Mutations in a nanobody directed at a putative pre-16S rRNA nuclease

The target is a putative pre-16S rRNA nuclease from Alphaproteobacteria, possibly one domain of it: MRQTLSPGDRVIGIDFGDRKIGLAISDGLRTVASPIETLVRGKRFADDVPRLREVFAERDVKAIVLGWPLQMDGTPGPRCQATIAFARNLRTLAGIDLPTLLWDERLTSSMVEKFLIGEMDMTRGKRRKIVDQMAAVVILQSALDAL

The starting nanobody, numbered sequentially along its chain, is: QVQLQESGGGLVQAGGSLTLSCAVSGLTFSDYYMGWFRQAPGKEREFVAAISSSGGSTYYTDSVKGRFTISRDNAKNTVFLQMNSLKPEDTAVYYCAASRITIPNWKQWDLVVDYWGQGTQVTVSS

The structures and binding effects described here, however plausible, are computed predictions and not measurements.

In the first trial, Tyr33Pro in CDR1 with Ile103Asp in CDR3 is expected to weaken the complex. The binder's Ile103 lies against target Trp68 and Leu102, whereas aspartate keeps only Leu102, and Pro33 loses the tyrosine's marginal contacts. A charge probably suits this hydrophobic patch poorly, though the proline may contribute. The starting design remains the parent.

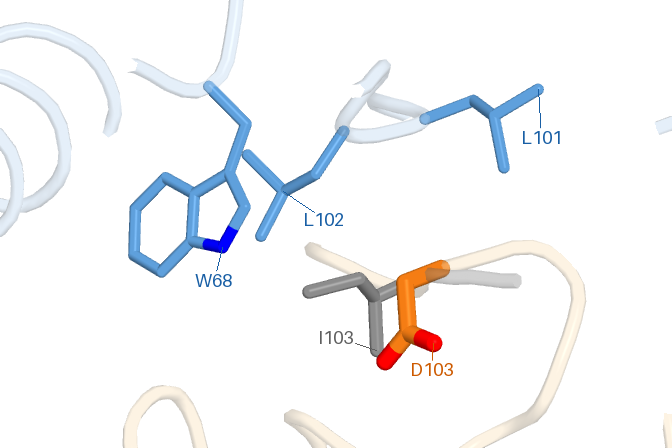
Ile103Asp beside target Trp68, Leu101 and Leu102, with the old side chain gray, the new one orange and target residues blue. Each close-up shows one of several predicted models, with close polar atoms joined by dashes; the text follows the consensus of the predictions, so the two can differ.

Pairing Tyr32Trp with Arg100Leu gives a predicted loss of affinity. In CDR3, Arg100 forms a salt bridge with target Asp97 and rests against Arg91, Leu98 and Pro99. Leucine retains only the backbone hydrogen bonding to target Thr100, a likely cost, while Trp32 finds no stable partner.

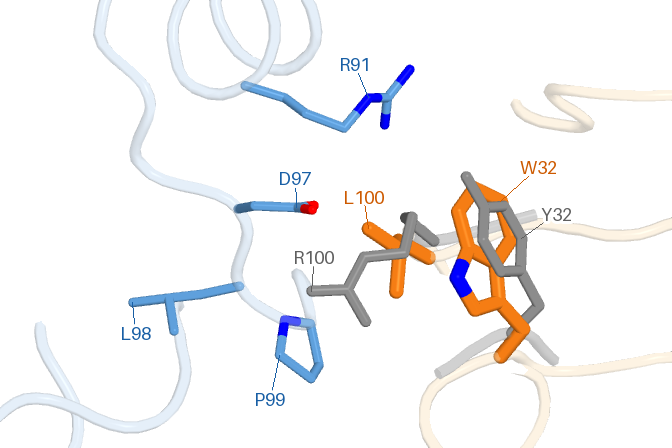
Arg100Leu and Tyr32Trp with target Arg91, Asp97, Leu98 and Pro99.

Calculations indicate that Arg100Asn with Thr102Ser is roughly neutral toward complex formation, and the parent is kept. Asparagine replaces the salt bridge with hydrogen bonds to target Asp97 and the Leu98 backbone, which may compensate. Serine loses threonine's packing on target Leu101 but preserves its backbone pairing with Thr100 and Leu102.

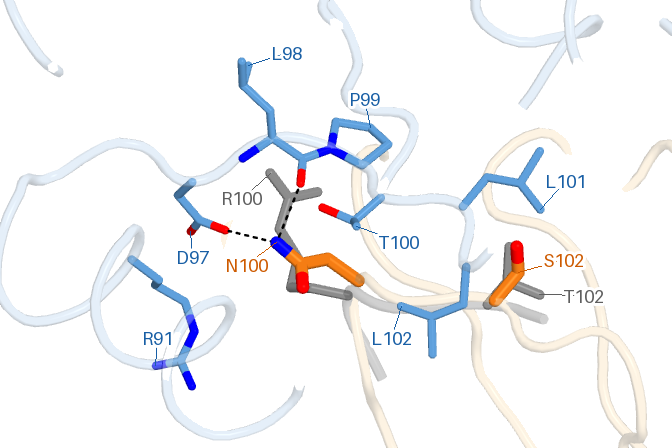
Arg100Asn and Thr102Ser with target Arg91 and Asp97 through Leu102.

Relative to the parent, Ser54Asn with Arg100Glu greatly weakens the predicted association. In CDR2, Asn54 settles against target Gln3, which serine only grazes. Glu100 gains a salt bridge to target Arg91 but brings negative charge close to Asp97, and that repulsion plausibly dominates.

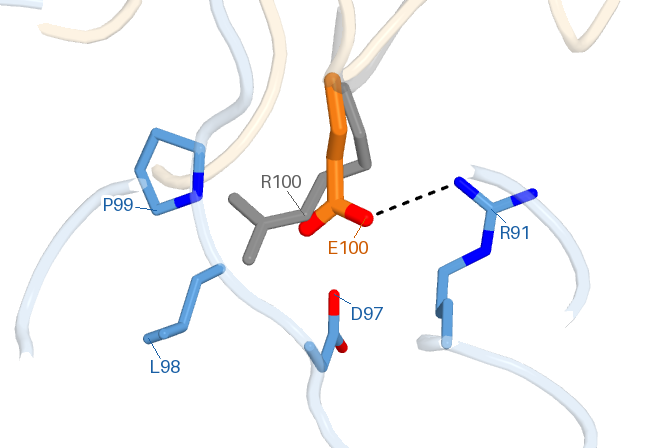
Arg100Glu with target Arg91, Asp97, Leu98 and Pro99.

Arg100Lys alone is expected to leave the complex about as stable, so arginine stays. Lysine keeps the salt bridge to target Asp97 while giving up packing on Arg91, Leu98 and Pro99. A favorable polar contact with Asp97 thus seems to matter more than the surrounding packing.

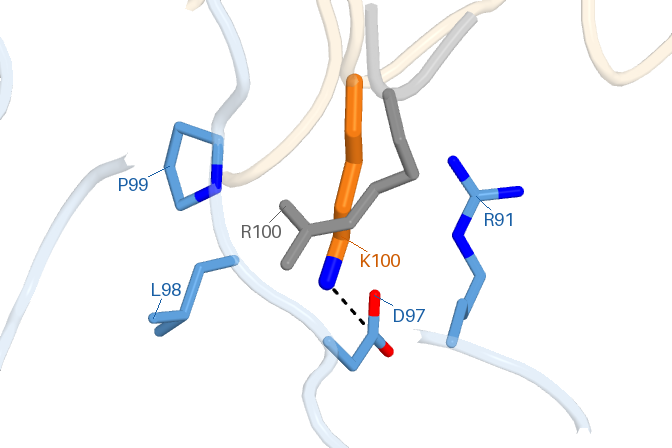
Arg100Lys with target Arg91, Asp97, Leu98 and Pro99.

The variant carrying Pro104Leu and Gln108Asn, both in CDR3, shows a large predicted loss of affinity. Pro104 sits against target Leu101 and Trp103, but leucine touches only Leu101. Gln108 hydrogen bonds to target Trp68 and the Gly74 backbone, which the shorter asparagine apparently cannot reach. Either change could be responsible.

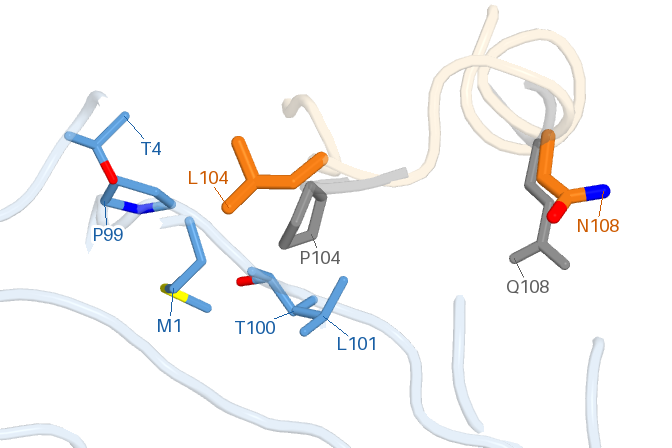
Pro104Leu and Gln108Asn, the old binder overlaid on the new pose, with target Met1, Thr4, Pro99, Thr100 and Leu101.

Calculations indicate that Val113Ile, in CDR3, favors complex formation, and this variant becomes the parent. Both residues hydrogen bond through their backbone to target Arg88, and the neighboring Val112 loses its own such bond, so the contacts do not explain the gain.

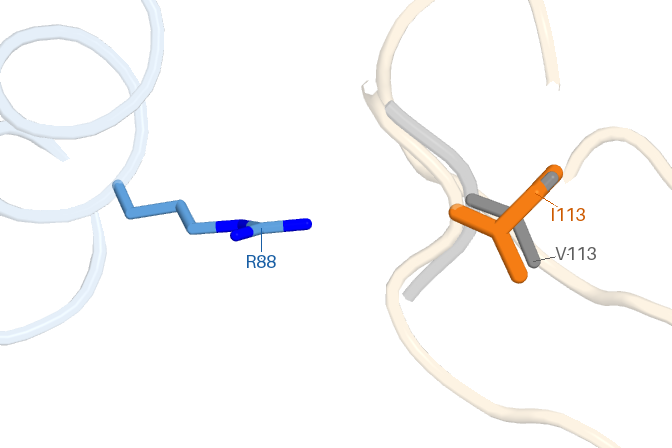
Val113Ile beside target Arg88.

Against this new parent, Gln108Phe with Leu111Asp sharply weakens the modelled association. Phenylalanine trades glutamine's hydrogen bonds for packing on target Leu70 and Pro76. Leu111 rests on Pro76, which aspartate merely brushes, so lost polar bonds and lost hydrophobic cover may both contribute.

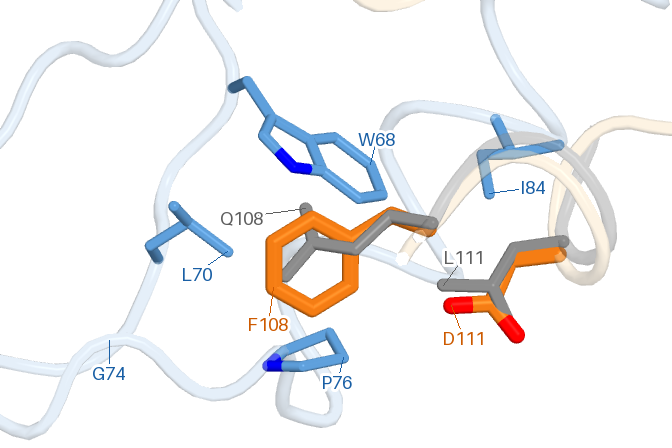
Gln108Phe and Leu111Asp with target Trp68, Leu70, Gly74, Pro76 and Ile84.

Ile101Tyr, in CDR3, is expected to weaken the complex. Isoleucine lies on target Leu102, whereas tyrosine packs on Ala87, Arg88 and Thr100 and hydrogen bonds to Arg91 and the Ala87 backbone. These added contacts do not account for the result; perhaps the bulky ring fits less comfortably.

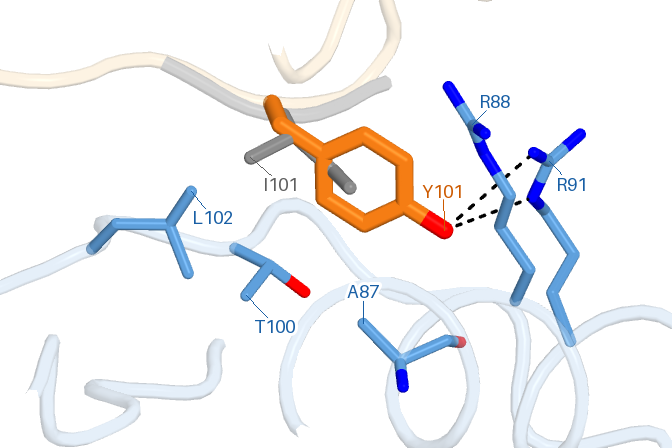
Ile101Tyr with target Ala87, Arg88, Arg91, Thr100 and Leu102.

Combining Ser54Lys with Ile113Asn brings a large predicted drop in affinity. Lysine gains packing on target Thr4, and asparagine keeps the backbone bond to Arg88, leaving no obvious cause among the contacts. Given the earlier isoleucine result, position 113 may need a hydrophobic side chain to support the loop.

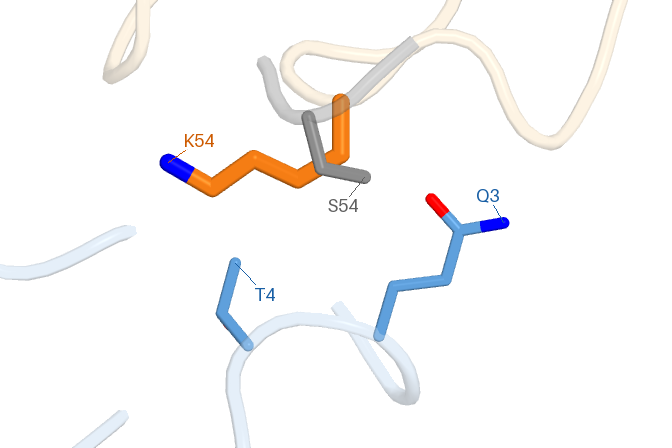
Ser54Lys with target Gln3 and Thr4.

Calculations indicate that Thr102Asn with Pro104Asp strongly disfavors complex formation. Asn102 keeps the backbone pairing with target Thr100 but loses that with Leu102, and Asp104 abandons proline's packing on Leu101 and Trp103. The binder shifts, and its Ile103 and Gln108 lose contact with target Trp68, suggesting that this stretch positions the rest of the loop.

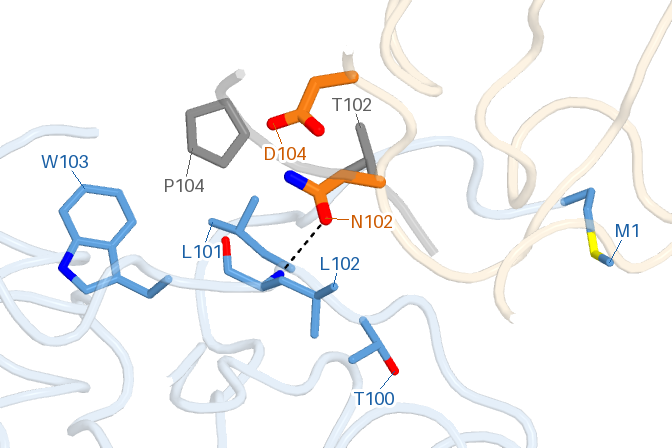
Thr102Asn and Pro104Asp with target Met1 and Thr100 through Trp103.

Compared with the parent, Tyr33Ser with Tyr59Trp weakens the predicted association. Serine loses the hydrogen bond that Tyr33 makes to the target's Met1 backbone in this parent, while CDR2 position 59 has no lasting contact either way. Arg100 also loses its backbone pairing with target Thr100, so the effect may be indirect.

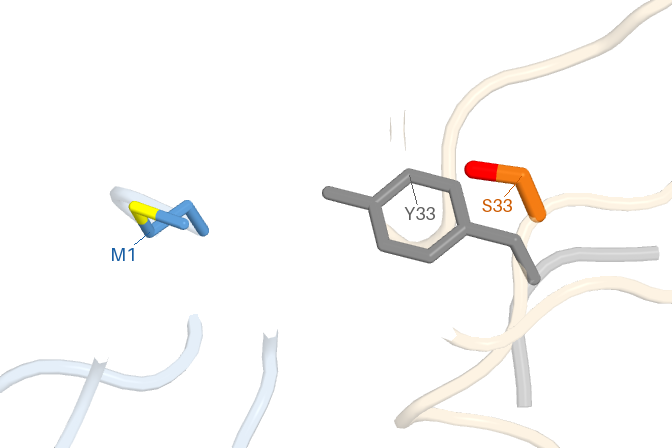
Tyr33Ser beside target Met1.

Asp114Val, in CDR3, is expected to weaken the complex severely. Aspartate forms salt bridges with target Arg88 and Arg91, whereas valine only leans on Arg91, and the backbone bond from Ile113 to Arg88 disappears too. This single mutation argues that the paired arginines need an acidic partner.

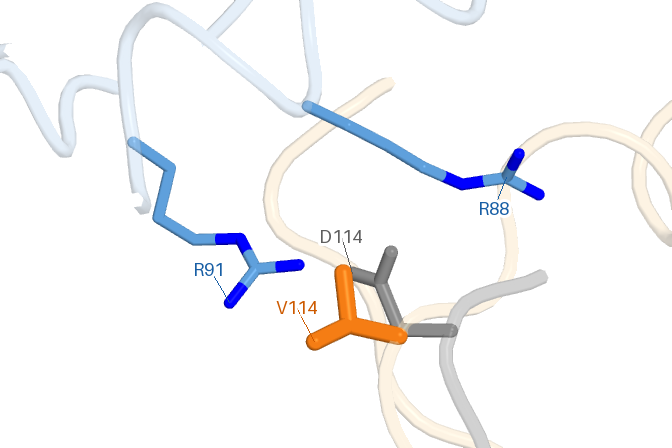
Asp114Val with target Arg88 and Arg91.

Asp31Arg in CDR1 with Trp106Tyr in CDR3 yields a predicted gain in affinity, and both are carried forward. Asp31 has no stable contact, but arginine reaches target Asp97 and forms a salt bridge. Neither residue at 106 engages the target steadily, making the new charge pair the likelier, though unproven, cause.

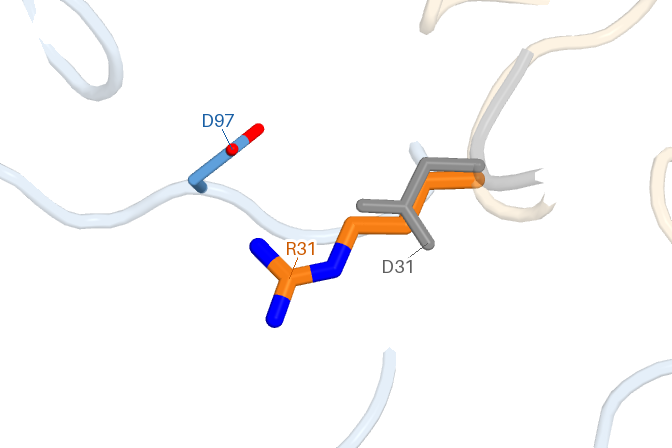
Asp31Arg beside target Asp97.

Calculations indicate that Arg100Glu with Ile101Val strongly disfavors complex formation. The parent's contacts with target Asp97 and Leu102 cannot be followed, because no reliable binding arrangement emerges. Repulsion between glutamate and Asp97 would fit the earlier trial, although valine's share is unknown.

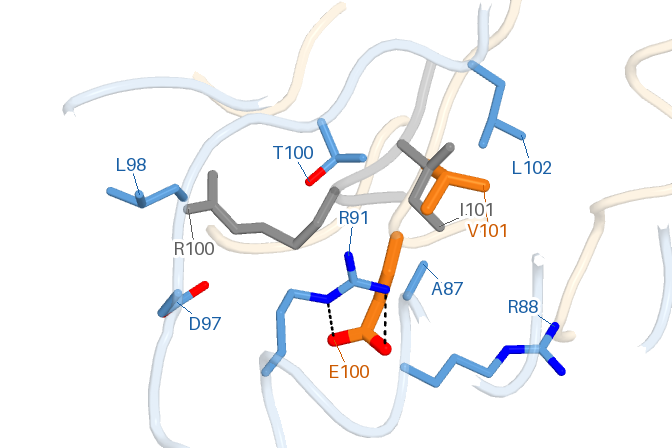
Arg100Glu and Ile101Val with target Ala87, Arg88, Arg91, Asp97, Leu98, Thr100 and Leu102.

Relative to the parent, Gln108Leu weakens the modelled association. Leucine packs on target Trp68 and Leu70 but forfeits the hydrogen bonds to Trp68 and Gly74. A purely hydrophobic side chain appears to be a poor substitute here.

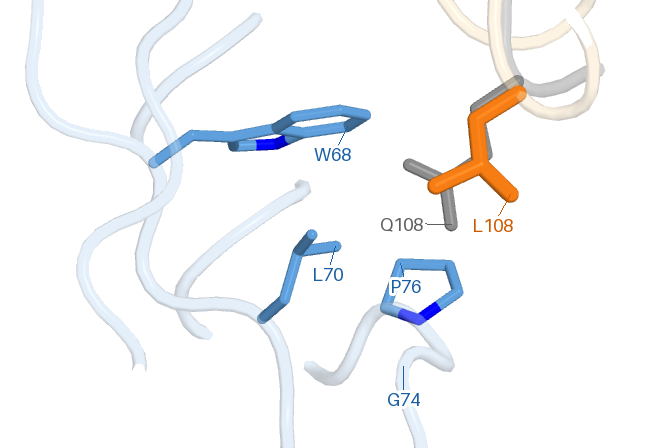
Gln108Leu with target Trp68, Leu70, Gly74 and Pro76.

Tyr33Glu with Gln108His is expected to strengthen the complex, and both are retained. Glu33 loses the tyrosine's packing on target Pro99, and histidine exchanges glutamine's hydrogen bonds for packing on Pro76. The contacts offer no clear explanation, and neither mutation is tested alone, but those hydrogen bonds are evidently dispensable in this combination.

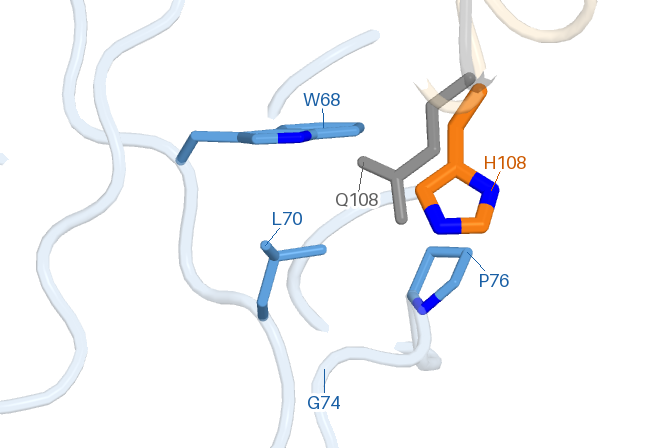
Gln108His with target Trp68, Leu70, Gly74 and Pro76.

The best design carries Asp31Arg, Tyr33Glu, Trp106Tyr, Gln108His and Val113Ile, and is predicted to bind far better than the start, with a confidently modelled interface. Its sequence is: QVQLQESGGGLVQAGGSLTLSCAVSGLTFSRYEMGWFRQAPGKEREFVAAISSSGGSTYYTDSVKGRFTISRDNAKNTVFLQMNSLKPEDTAVYYCAASRITIPNYKHWDLVIDYWGQGTQVTVSS

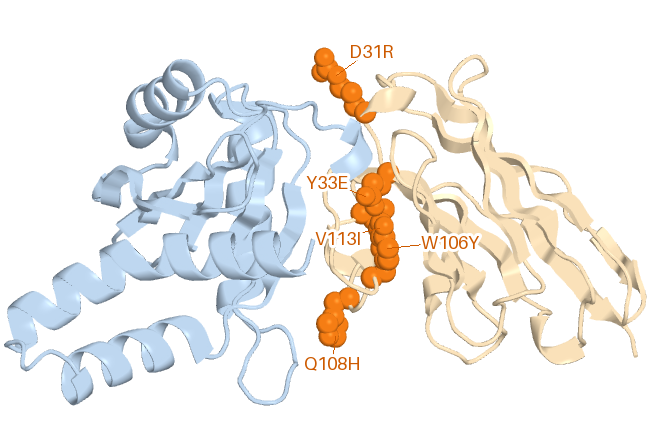
The whole final complex, with the target pale blue, the binder pale orange and side chains that differ from the start as orange spheres.

Against this target, the predictions favor an interface carried by CDR3. Binder residues 100 and 102 pair their backbones with the target strand at Thr100 and Leu102, while the nonpolar Ile101, Ile103 and Pro104 cover target Trp68 and Leu101 through Trp103. Binder Leu111 and Val112 extend that cover to target Pro76 and Ile84, and isoleucine is preferred at 113. Position 108 fares best with glutamine or, alongside Glu33, histidine.

The predictions also favor matched charges: aspartate at binder position 114 for target Arg88 and Arg91, and arginine or lysine at 100 for target Asp97, probably helped by arginine at 31. Asparagine at 100 is tolerated alongside Ser102. They disfavor tyrosine at 101, leucine at 108 and valine at 114 and, on the less direct evidence of paired mutations, glutamate or leucine at 100, asparagine at 113 and aspartate at the hydrophobic positions 103, 104 and 111.